# Fitting an antibody to ribosomal protein bS6

A tyrosine on a loop of the target sits among the heavy-chain loops of an antibody, hydrogen-bonded to a histidine and flanked by a tryptophan. The target is small ribosomal subunit protein bS6 from Candidatus Gottesmanbacteria, and the binder is an Fv.

Target sequence: MQRKYELMLVLRPDFGIEEKPIREFVKKVSGDREVVELTIMGKKRLAYTIKKQTEGVYVAVTIAGPALKVVELEKQFKQGTDVLRYLLIVKE

Starting antibody: VH: QVQLVQSGAEVKKPGASVKVSCKAFGYTFTDYAIHWVRQAPGQGLEWVGWILPEDGETKYAQKFQGRVTMTRDTSISTAYMELSRLRSDDTAVYYCARAPRLDILIYFDVWGQGTMVTVSS VL: DIQMTQSPSSVSASVGDRVTIACRASQDIYFFLNWYQQRPGKAPQLLIYAARKLQSGVPSRFSGSGSGTDFTLTINSLQPEDFATYYCQQSLDQLLTFGGGTKLEIK

Co-folded model of the target and the binder:
């Protein structure tokens, strides 16, 4: 049951753009899955205001491994304040 | 059931203004942005701008800045686009379209039927 | 502004053919690309968002691929209702832009 995903994250703007904290966060989100590719797109102005924020840190991730359960992913994001929005795309 | 219904065709002279309406049905009006996109006869799609119905915030393409005004009336779930100082090259079909407000990318999942605006000298 | 270039500007094809339409961005837009279909006399309709995600109700013969600057819409086994104009649209920048369109005509 191996799957490949593309995940876009929009993090709170004061999360910073340094790779180490972002990679640690992404590893936490990916769990038992491999982070195949990580791109820090930087701090960008949001198209619309989200949770009173006008900017966010955009991170694109390719993850491979066991199937993700969307409910578990949403639970992780709701527990923290780091993720403003996400988009998950199944590649395979 | 979800739909956007636009006002009827308009014929205007150069220098006039036009106001096109877009009424939303079947969804929570304030959960979506309303975008305006136009299409000149035989031409491609051109983005004009957006409005957020909840607070009235707007963003306009630079080409239209100073000539376009977007408004809304949340009590009747209706968005409006007014274009002033019309020129013959403003002749186009004007579409409204909705985009989910809380997604990280903008895509237009429901479109109005379009409003033909003809500007003739 | 991010410029979007579509190619070809038109293509003639027969029912049953496989058609590929290209879209190129002037800068890296990652997967922030959408595809729309516009049948003659009708409003555009969303086909694909986020480069490859199929909108609900869109037939599986449509697929999207690509990331970065080069994107492709593929239609497998063309049907009569697929003769239309197709537009790509970037949504990375606040100032949205469309490609110039690709008109798909019956041969």
């Amino acid at each position: 049951m191996q799957r490949k995903y593309e995940l876009m994250l929009v993090l709170r703007p004061d999360f910073g753009i340094e790779e180490k904290p972002i990679r640690e966060f992404v590893k936490k989100v990916s769990g038992d899955r491999e982070v195949v590719e990580l791109t820090i797109m930087g701090k960008k102005r949001l198209a619309y205001t989200i949770k009173k924020q006008t900017e966010g840190v955009y991170v694109a991730v390719t993850i491979a491994g066991p199937a993700l359960k969307v409910v578990e992913l949403e639970k992780q994001f709701k527990q923290g304040t780091d993720v403003l929005r996400y988009l998950l795309i199944v590649k395979e | 059931q979800v739909q956007l219904v636009q006002s009827g065709a308009e014929v205007k002279k150069p220098g006039a203004s036009v106001k096109v309406s877009c009424k939303a049905f079947g969804y929570t009006f304030t959960d979506y942005a309303i975008h305006w996109v136009r299409q000149a006869p035989g031409q491609g799609l051109e983005w004009v701008g957006w409005i957020l119905p909840e607070d009235g915030e707007t963003k306009y393409a630079q080409k239209f800045q100073g000539r376009v005004t977007m408004t809304r009336d949340t009590s009747i779930s209706t968005a409006y686009m007014e274009l002033s100082r019309l020129r013959s090259d403003d002749t186009a079909v004007y579409y409204c379209a909705r985009a989910p407000r809380l997604d990280i990318l903008i895509y237009f999942d429901v479109w109005g039927q379009g409003t033909m605006v003809t500007v003739s000298s | 502004d991010i410029q979007m270039t579509q190619s070809p500007s038109s293509v003639s094809a027969s029912v049953g053919d496989r058609v590929t339409i290209a879209c190129r961005a002037s800068q890296d837009i990652y997967f922030f690309l959408n595809w729309y279909q516009q049948r003659p006399g009708k409003a555009p309709q969303l086909l694909i968002y986020a480069a490859r995600k199929l909108q609900s109700g869109v037939p599986s013969r449509f697929s999207g691929s690509g990331s970065g600057t080069d994107f492709t819409l593929t239609i497998n086994s063309l049907q009569p209702e697929d003769f239309a104009t197709y537009y790509c649209q970037q949504s990375l920048d606040q100032l949205l832009t469309f490609g110039g369109g690709t008109k798909l005509e019956i041969k």

That tyrosine is Tyr48, and beside its loop lies a sheet carrying Met8, Val10, Met41, Leu87 and Ile89. Antibody residues are marked heavy or light and numbered sequentially along each chain; unmarked residues are the target's. The structures are modeled, so every effect on binding is a prediction, not a measurement.

## Heavy Ile106Tyr

Heavy Ile106 rests against Ala47 and Tyr48. What happens with a tyrosine in its place?

Computed binding goes down sharply, and the starting antibody remains the current lead. The mutant cannot be placed reliably on the target, so there are no contacts to explain the loss. The ring may simply be too big.

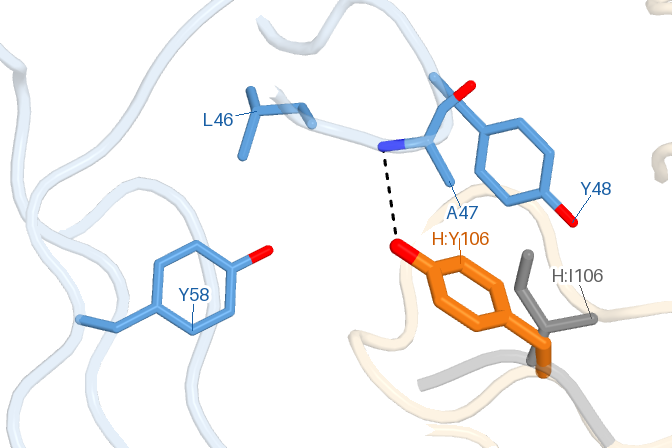
Heavy Ile106Tyr near Ala47 and Tyr48, with the old side chain gray, the new one orange and target residues blue. Here and below, any dashes link polar atoms that lie close in one sampled model; only those that persist from model to model count as bonds in the text.

## Heavy Ile104Pro/light Leu92Trp

Heavy Ile104 touches Met8, Val10, Arg85 and Leu87, while light Leu92 meets Lys44. How do proline and tryptophan compare?

The pair brings a large predicted gain and becomes the current lead. Heavy Pro104 keeps the old contacts and adds Tyr86. Light Trp92 spans Met41 and Lys44, hydrogen-bonding to the lysine through its own backbone. Elsewhere, light Phe31 trades Leu87 and Ile89 for Ala60, and heavy Leu102 loses a hydrogen bond to Arg85. Broader nonpolar packing may explain the gain, though this mutant cannot divide the credit.

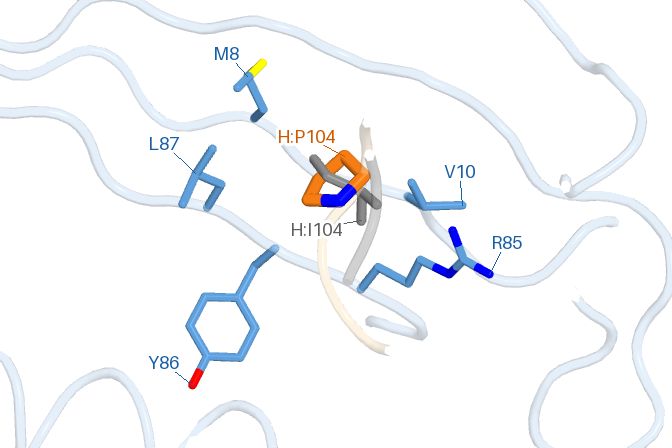
Heavy Ile104Pro among Met8, Val10, Arg85, Tyr86 and Leu87.

## Heavy Pro104Trp/heavy Ile106Met

Heavy Pro104 now lies on the sheet around Met8, with heavy Ile106 against Ala47 and Tyr48. What do longer hydrophobic side chains do here?

This mutant is predicted to bind far worse and is dropped. The antibody shifts, and neither new residue keeps a consistent hold on the target. Tryptophan probably overfills the proline's space, but methionine may share the blame.

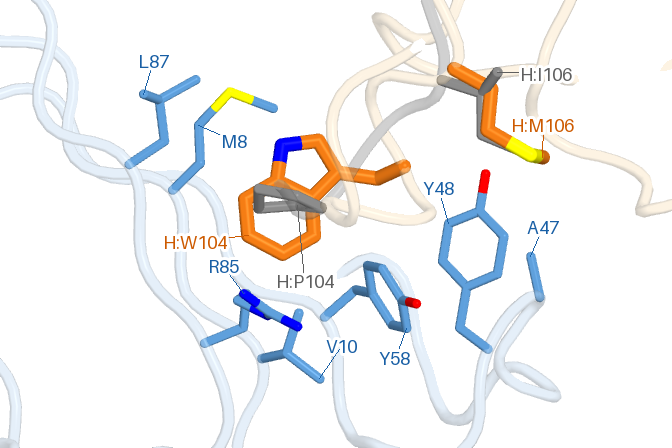
Heavy Pro104Trp/heavy Ile106Met near Met8, Val10 and Tyr48, with the previous antibody overlaid on the new pose.

## Light Arg52Phe

Light Arg52 forms a salt bridge with Glu6 in the starting antibody, but in the current lead it is left with only a like-charged neighbor, Lys91. How does an uncharged ring fare?

Computed binding goes up, and the substitution is kept. Light Phe52 lies against Glu6, Ile89 and Lys91, likely replacing charge repulsion with useful packing.

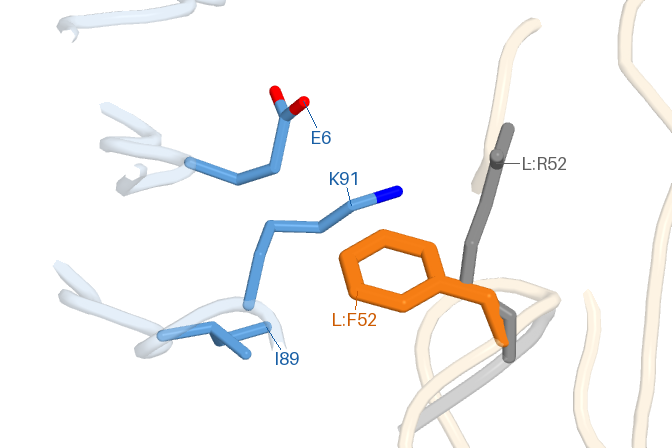
Light Arg52Phe beside Glu6, Ile89 and Lys91.

## Light Trp92Leu

Light Trp92 covers Met41 and Lys44. What if it returns to leucine while heavy Pro104 stays?

The result is a large predicted loss, so tryptophan remains. Leucine makes no lasting contact, and the backbone hydrogen bond to Lys44 disappears. This reversal shows that the tryptophan matters in its own right, probably because its broad ring reaches across both long target side chains.

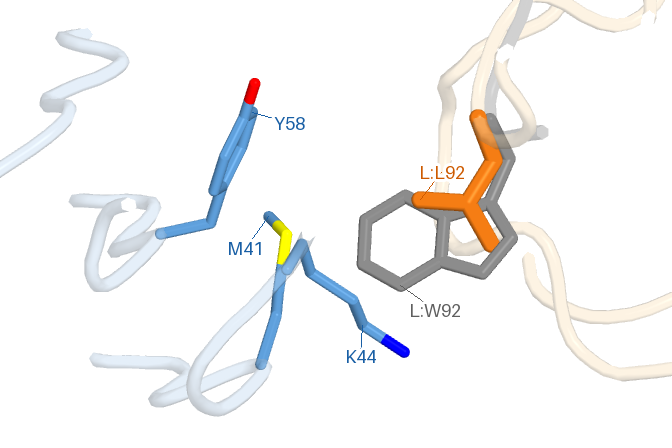
Light Trp92Leu with Met41, Lys44 and Tyr58.

## Heavy Ile106Phe

Heavy Ile106 still touches Ala47 and Tyr48. Does phenylalanine, lacking tyrosine's hydroxyl, suit the spot?

Computed binding drops steeply, and isoleucine stays. The ring touches the same residues, so contacts alone do not explain the result. Taken with the tyrosine mutant, it suggests that a compact, branched shape fits better than an aromatic one.

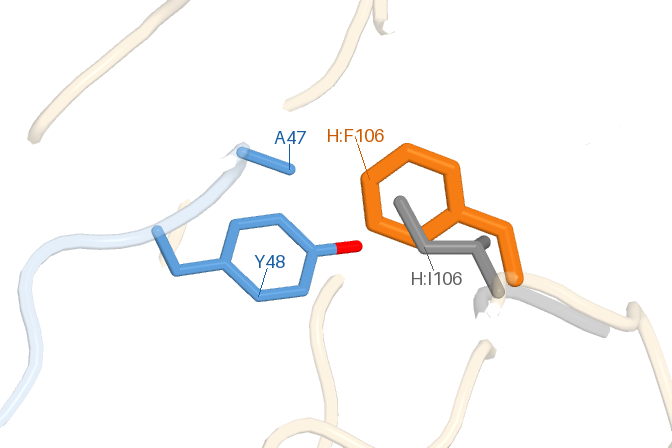
Heavy Ile106Phe next to Ala47 and Tyr48.

## Heavy Ile106Asp/light Phe32Ile

Light Phe32 contacts Met8, Met41 and Tyr58, and heavy Ile106 leans on the Tyr48 loop. What follows from shrinking the first and charging the second?

A large predicted loss follows, and neither substitution is kept. Heavy Asp106 only grazes Tyr48, light Ile32 hardly reaches Met8, and heavy Pro104 loses Val10, Arg85 and Tyr86. Burying a carboxylate is costly and removing a ring can leave a gap, so either could be responsible.

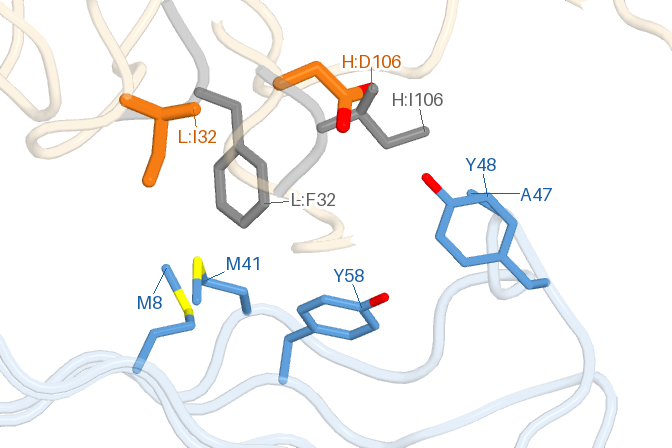
Heavy Ile106Asp/light Phe32Ile with Met8, Met41, Ala47, Tyr48 and Tyr58.

## Light Lys53Ala

Light Lys53 lies against Ile89. What comes of trimming it to a methyl group?

The mutant is predicted to bind better and becomes the current lead. Alanine still touches Ile89, and light Tyr49, a framework residue, now joins it. Removing the long, charged side chain may let the antibody settle onto this hydrophobic spot.

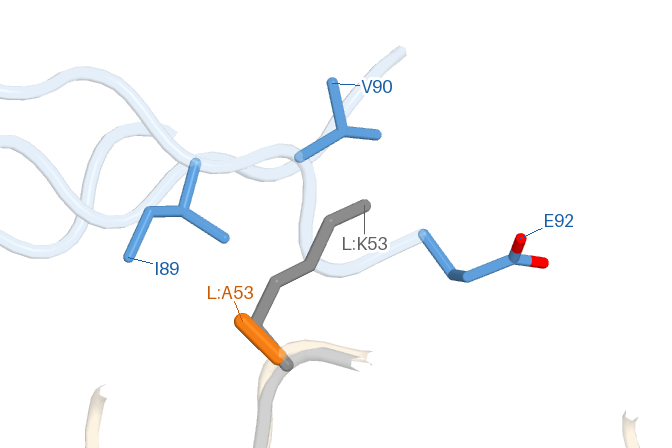
Light Lys53Ala near Ile89, Val90 and Glu92.

## Heavy Pro104Glu/light Phe32Pro

Heavy Pro104 and light Phe32 both touch Met8, the former also reaching Arg85 and the latter Met41 and Tyr58. Can glutamate and proline take over?

Computed binding falls a long way, leaving the current lead in place. No trustworthy arrangement of the complex emerges, so any reason is tentative: glutamate brings charge to a mostly nonpolar patch, while proline removes an aromatic surface and may distort its loop.

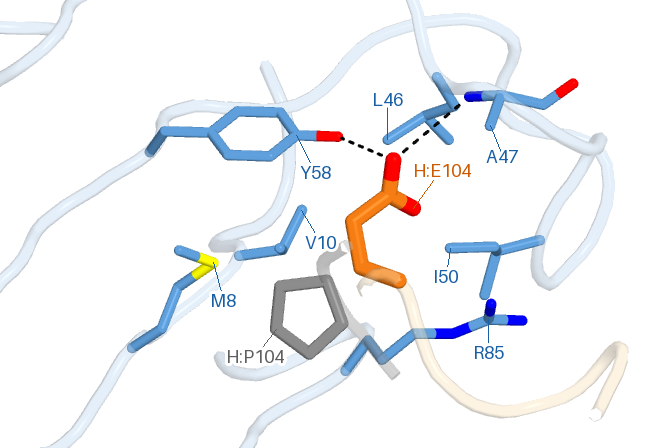
Heavy Pro104Glu with Met8, Val10, Tyr58 and Arg85.

## Heavy Asp103Ser

Heavy Asp103 only brushes Arg85, Tyr86 and Leu87. Does swapping its charge for a small hydroxyl matter?

Computed binding is essentially unchanged, and the mutant is set aside. Serine skims the same residues, suggesting that neither side chain contributes much here.

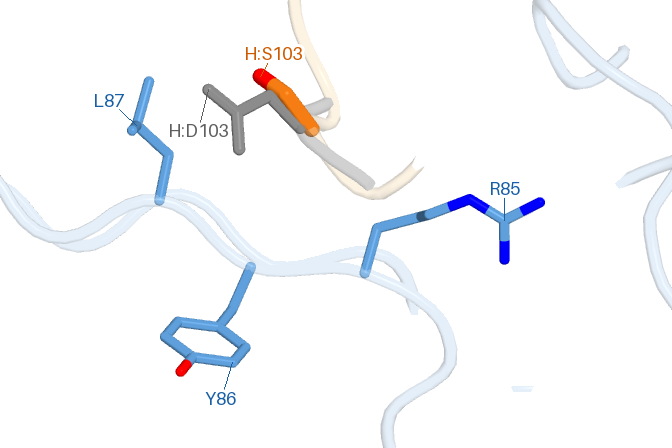
Heavy Asp103Ser beside Arg85, Tyr86 and Leu87.

## Heavy Arg101Pro/heavy Asp103Ser

Heavy Arg101 makes only glancing contact with Tyr48 and Arg85. What if it becomes proline, together with serine at the loosely engaged heavy Asp103?

This is a predicted gain, and both substitutions carry forward. Heavy Pro101 presses against Tyr48, and its backbone hydrogen-bonds to Arg85. Heavy Leu102 gains a backbone-to-backbone hydrogen bond with Tyr86, and heavy Glu57 bonds to the backbone of Thr49.

Since serine alone is neutral, proline is the likely driver, though the two may cooperate. It may stiffen the loop while removing a positive charge near Arg85.

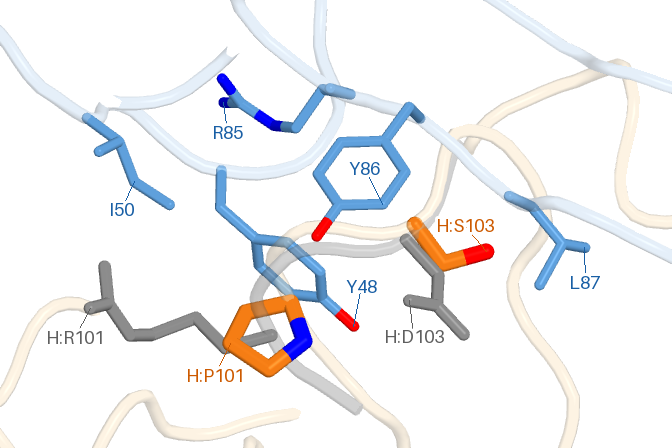
Heavy Arg101Pro/heavy Asp103Ser with Tyr48, Ile50, Arg85, Tyr86 and Leu87.

## Heavy Pro104Leu/light Gln94Leu

Heavy Pro104 now touches Tyr58 along with its earlier partners. Light Gln94 meets Ala47 and hydrogen-bonds to the backbone of Arg45 and Leu46. How does leucine do at both positions?

The mutant is predicted to bind much worse and is discarded. Heavy Leu104 misses Arg85 and Tyr86, and light Leu94 keeps contact but loses the hydrogen bonds. The bonds to the Thr49 and Tyr86 backbones also vanish. Extra hydrophobic bulk apparently cannot repay these combined losses.

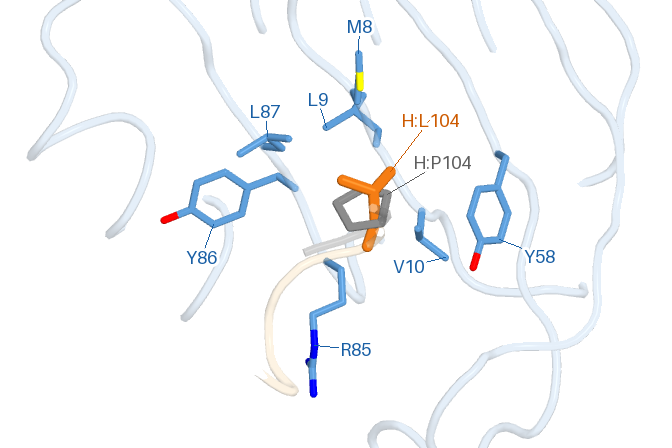
Heavy Pro104Leu among Met8, Val10, Tyr58, Arg85, Tyr86 and Leu87.

## Light Phe52His/light Trp92Leu

Light Phe52 sits against Glu6, Ile89 and Lys91, and light Trp92 against Met41 and Lys44. What do histidine and leucine make of these sites?

Computed binding goes down sharply, and the current lead stands. Histidine hydrogen-bonds to Glu6 but leaves Ile89, while leucine gives up Met41 and the hydrogen bond to Lys44. Light Trp92Leu causes a large predicted loss by itself, so the histidine's effect remains unclear.

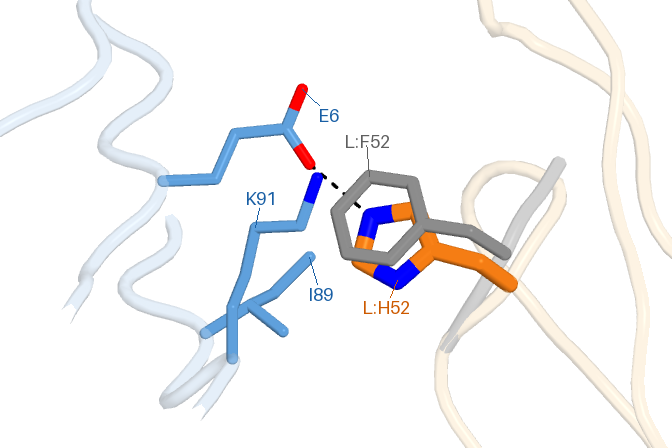
Light Phe52His beside Glu6, Ile89 and Lys91.

## Light Ala50Tyr

Light Ala50 scarcely reaches Met8 and Ile89. What does a much larger side chain change?

The mutant is predicted to bind about as well, so alanine stays. Tyrosine contacts Met8, Leu87 and Ile89, but heavy Pro104 loses Tyr58 and light Tyr30 loses Thr39. The new packing may just offset what it displaces.

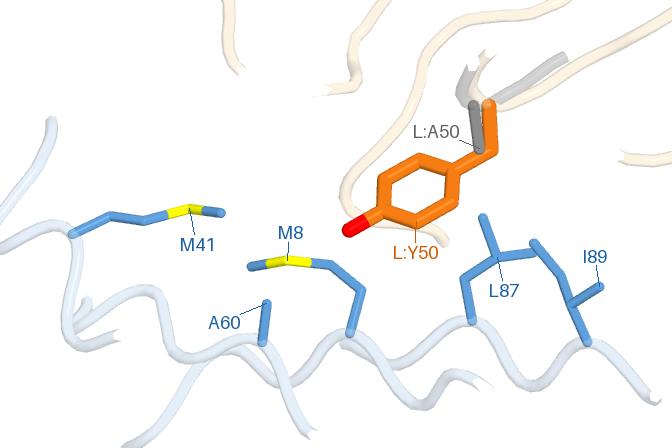
Light Ala50Tyr with Met8, Met41, Ala60, Leu87 and Ile89.

## Light Phe52Trp

Light Phe52 touches Glu6, Ile89 and Lys91. Does ring size make a difference?

There is no clear predicted gain or loss, and phenylalanine is retained. Tryptophan meets the same residues, suggesting that the smaller ring already covers the useful surface.

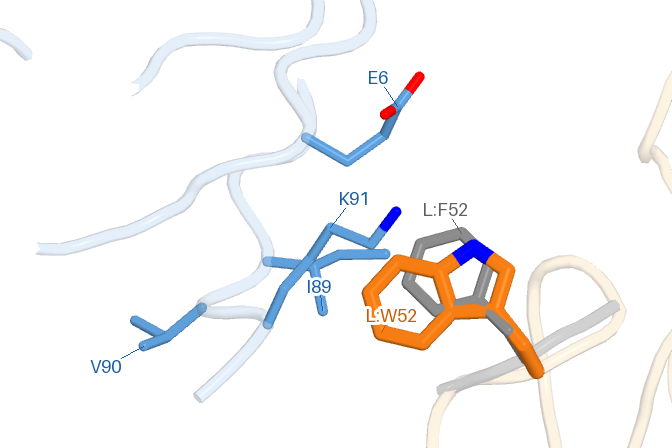
Light Phe52Trp near Glu6, Ile89, Val90 and Lys91.

## What bS6 wants from a binder

The best design carries heavy Arg101Pro/Asp103Ser/Ile104Pro and light Arg52Phe/Lys53Ala/Leu92Trp. It is predicted to bind far better than the starting antibody, with a confidently modeled interface.

Final antibody: VH: QVQLVQSGAEVKKPGASVKVSCKAFGYTFTDYAIHWVRQAPGQGLEWVGWILPEDGETKYAQKFQGRVTMTRDTSISTAYMELSRLRSDDTAVYYCARAPPLSPLIYFDVWGQGTMVTVSS VL: DIQMTQSPSSVSASVGDRVTIACRASQDIYFFLNWYQQRPGKAPQLLIYAAFALQSGVPSRFSGSGSGTDFTLTINSLQPEDFATYYCQQSWDQLLTFGGGTKLEIK

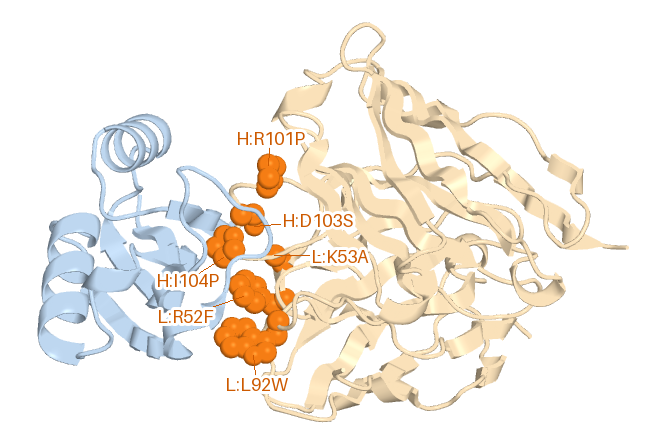
The final complex, with the target pale blue, the antibody pale orange and the substituted side chains as orange spheres.

On the heavy chain, the predictions favor compact side chains: proline at heavy 101 against Tyr48, proline at heavy 104 over Met8 and Val10, and isoleucine at heavy 106. Heavy Ala33, His35 and Trp50 complete the cradle for Tyr48, though no mutant tests them.

On the light chain, they favor aromatic surfaces: tryptophan at light 92 across Met41 and Lys44, and phenylalanine or tryptophan at light 52, with a small alanine at light 53 beside Ile89. Light Phe32 and the hydrogen-bonding light Gln94 look worth keeping, although that evidence comes from double mutants.

The predictions argue against aromatic rings at heavy 106, leucine at light 92, and positive charge near Ile89 and Lys91. Less directly, they disfavor bulk or charge at heavy 104, and trading hydrogen bonds to the target's backbone for hydrophobic contact.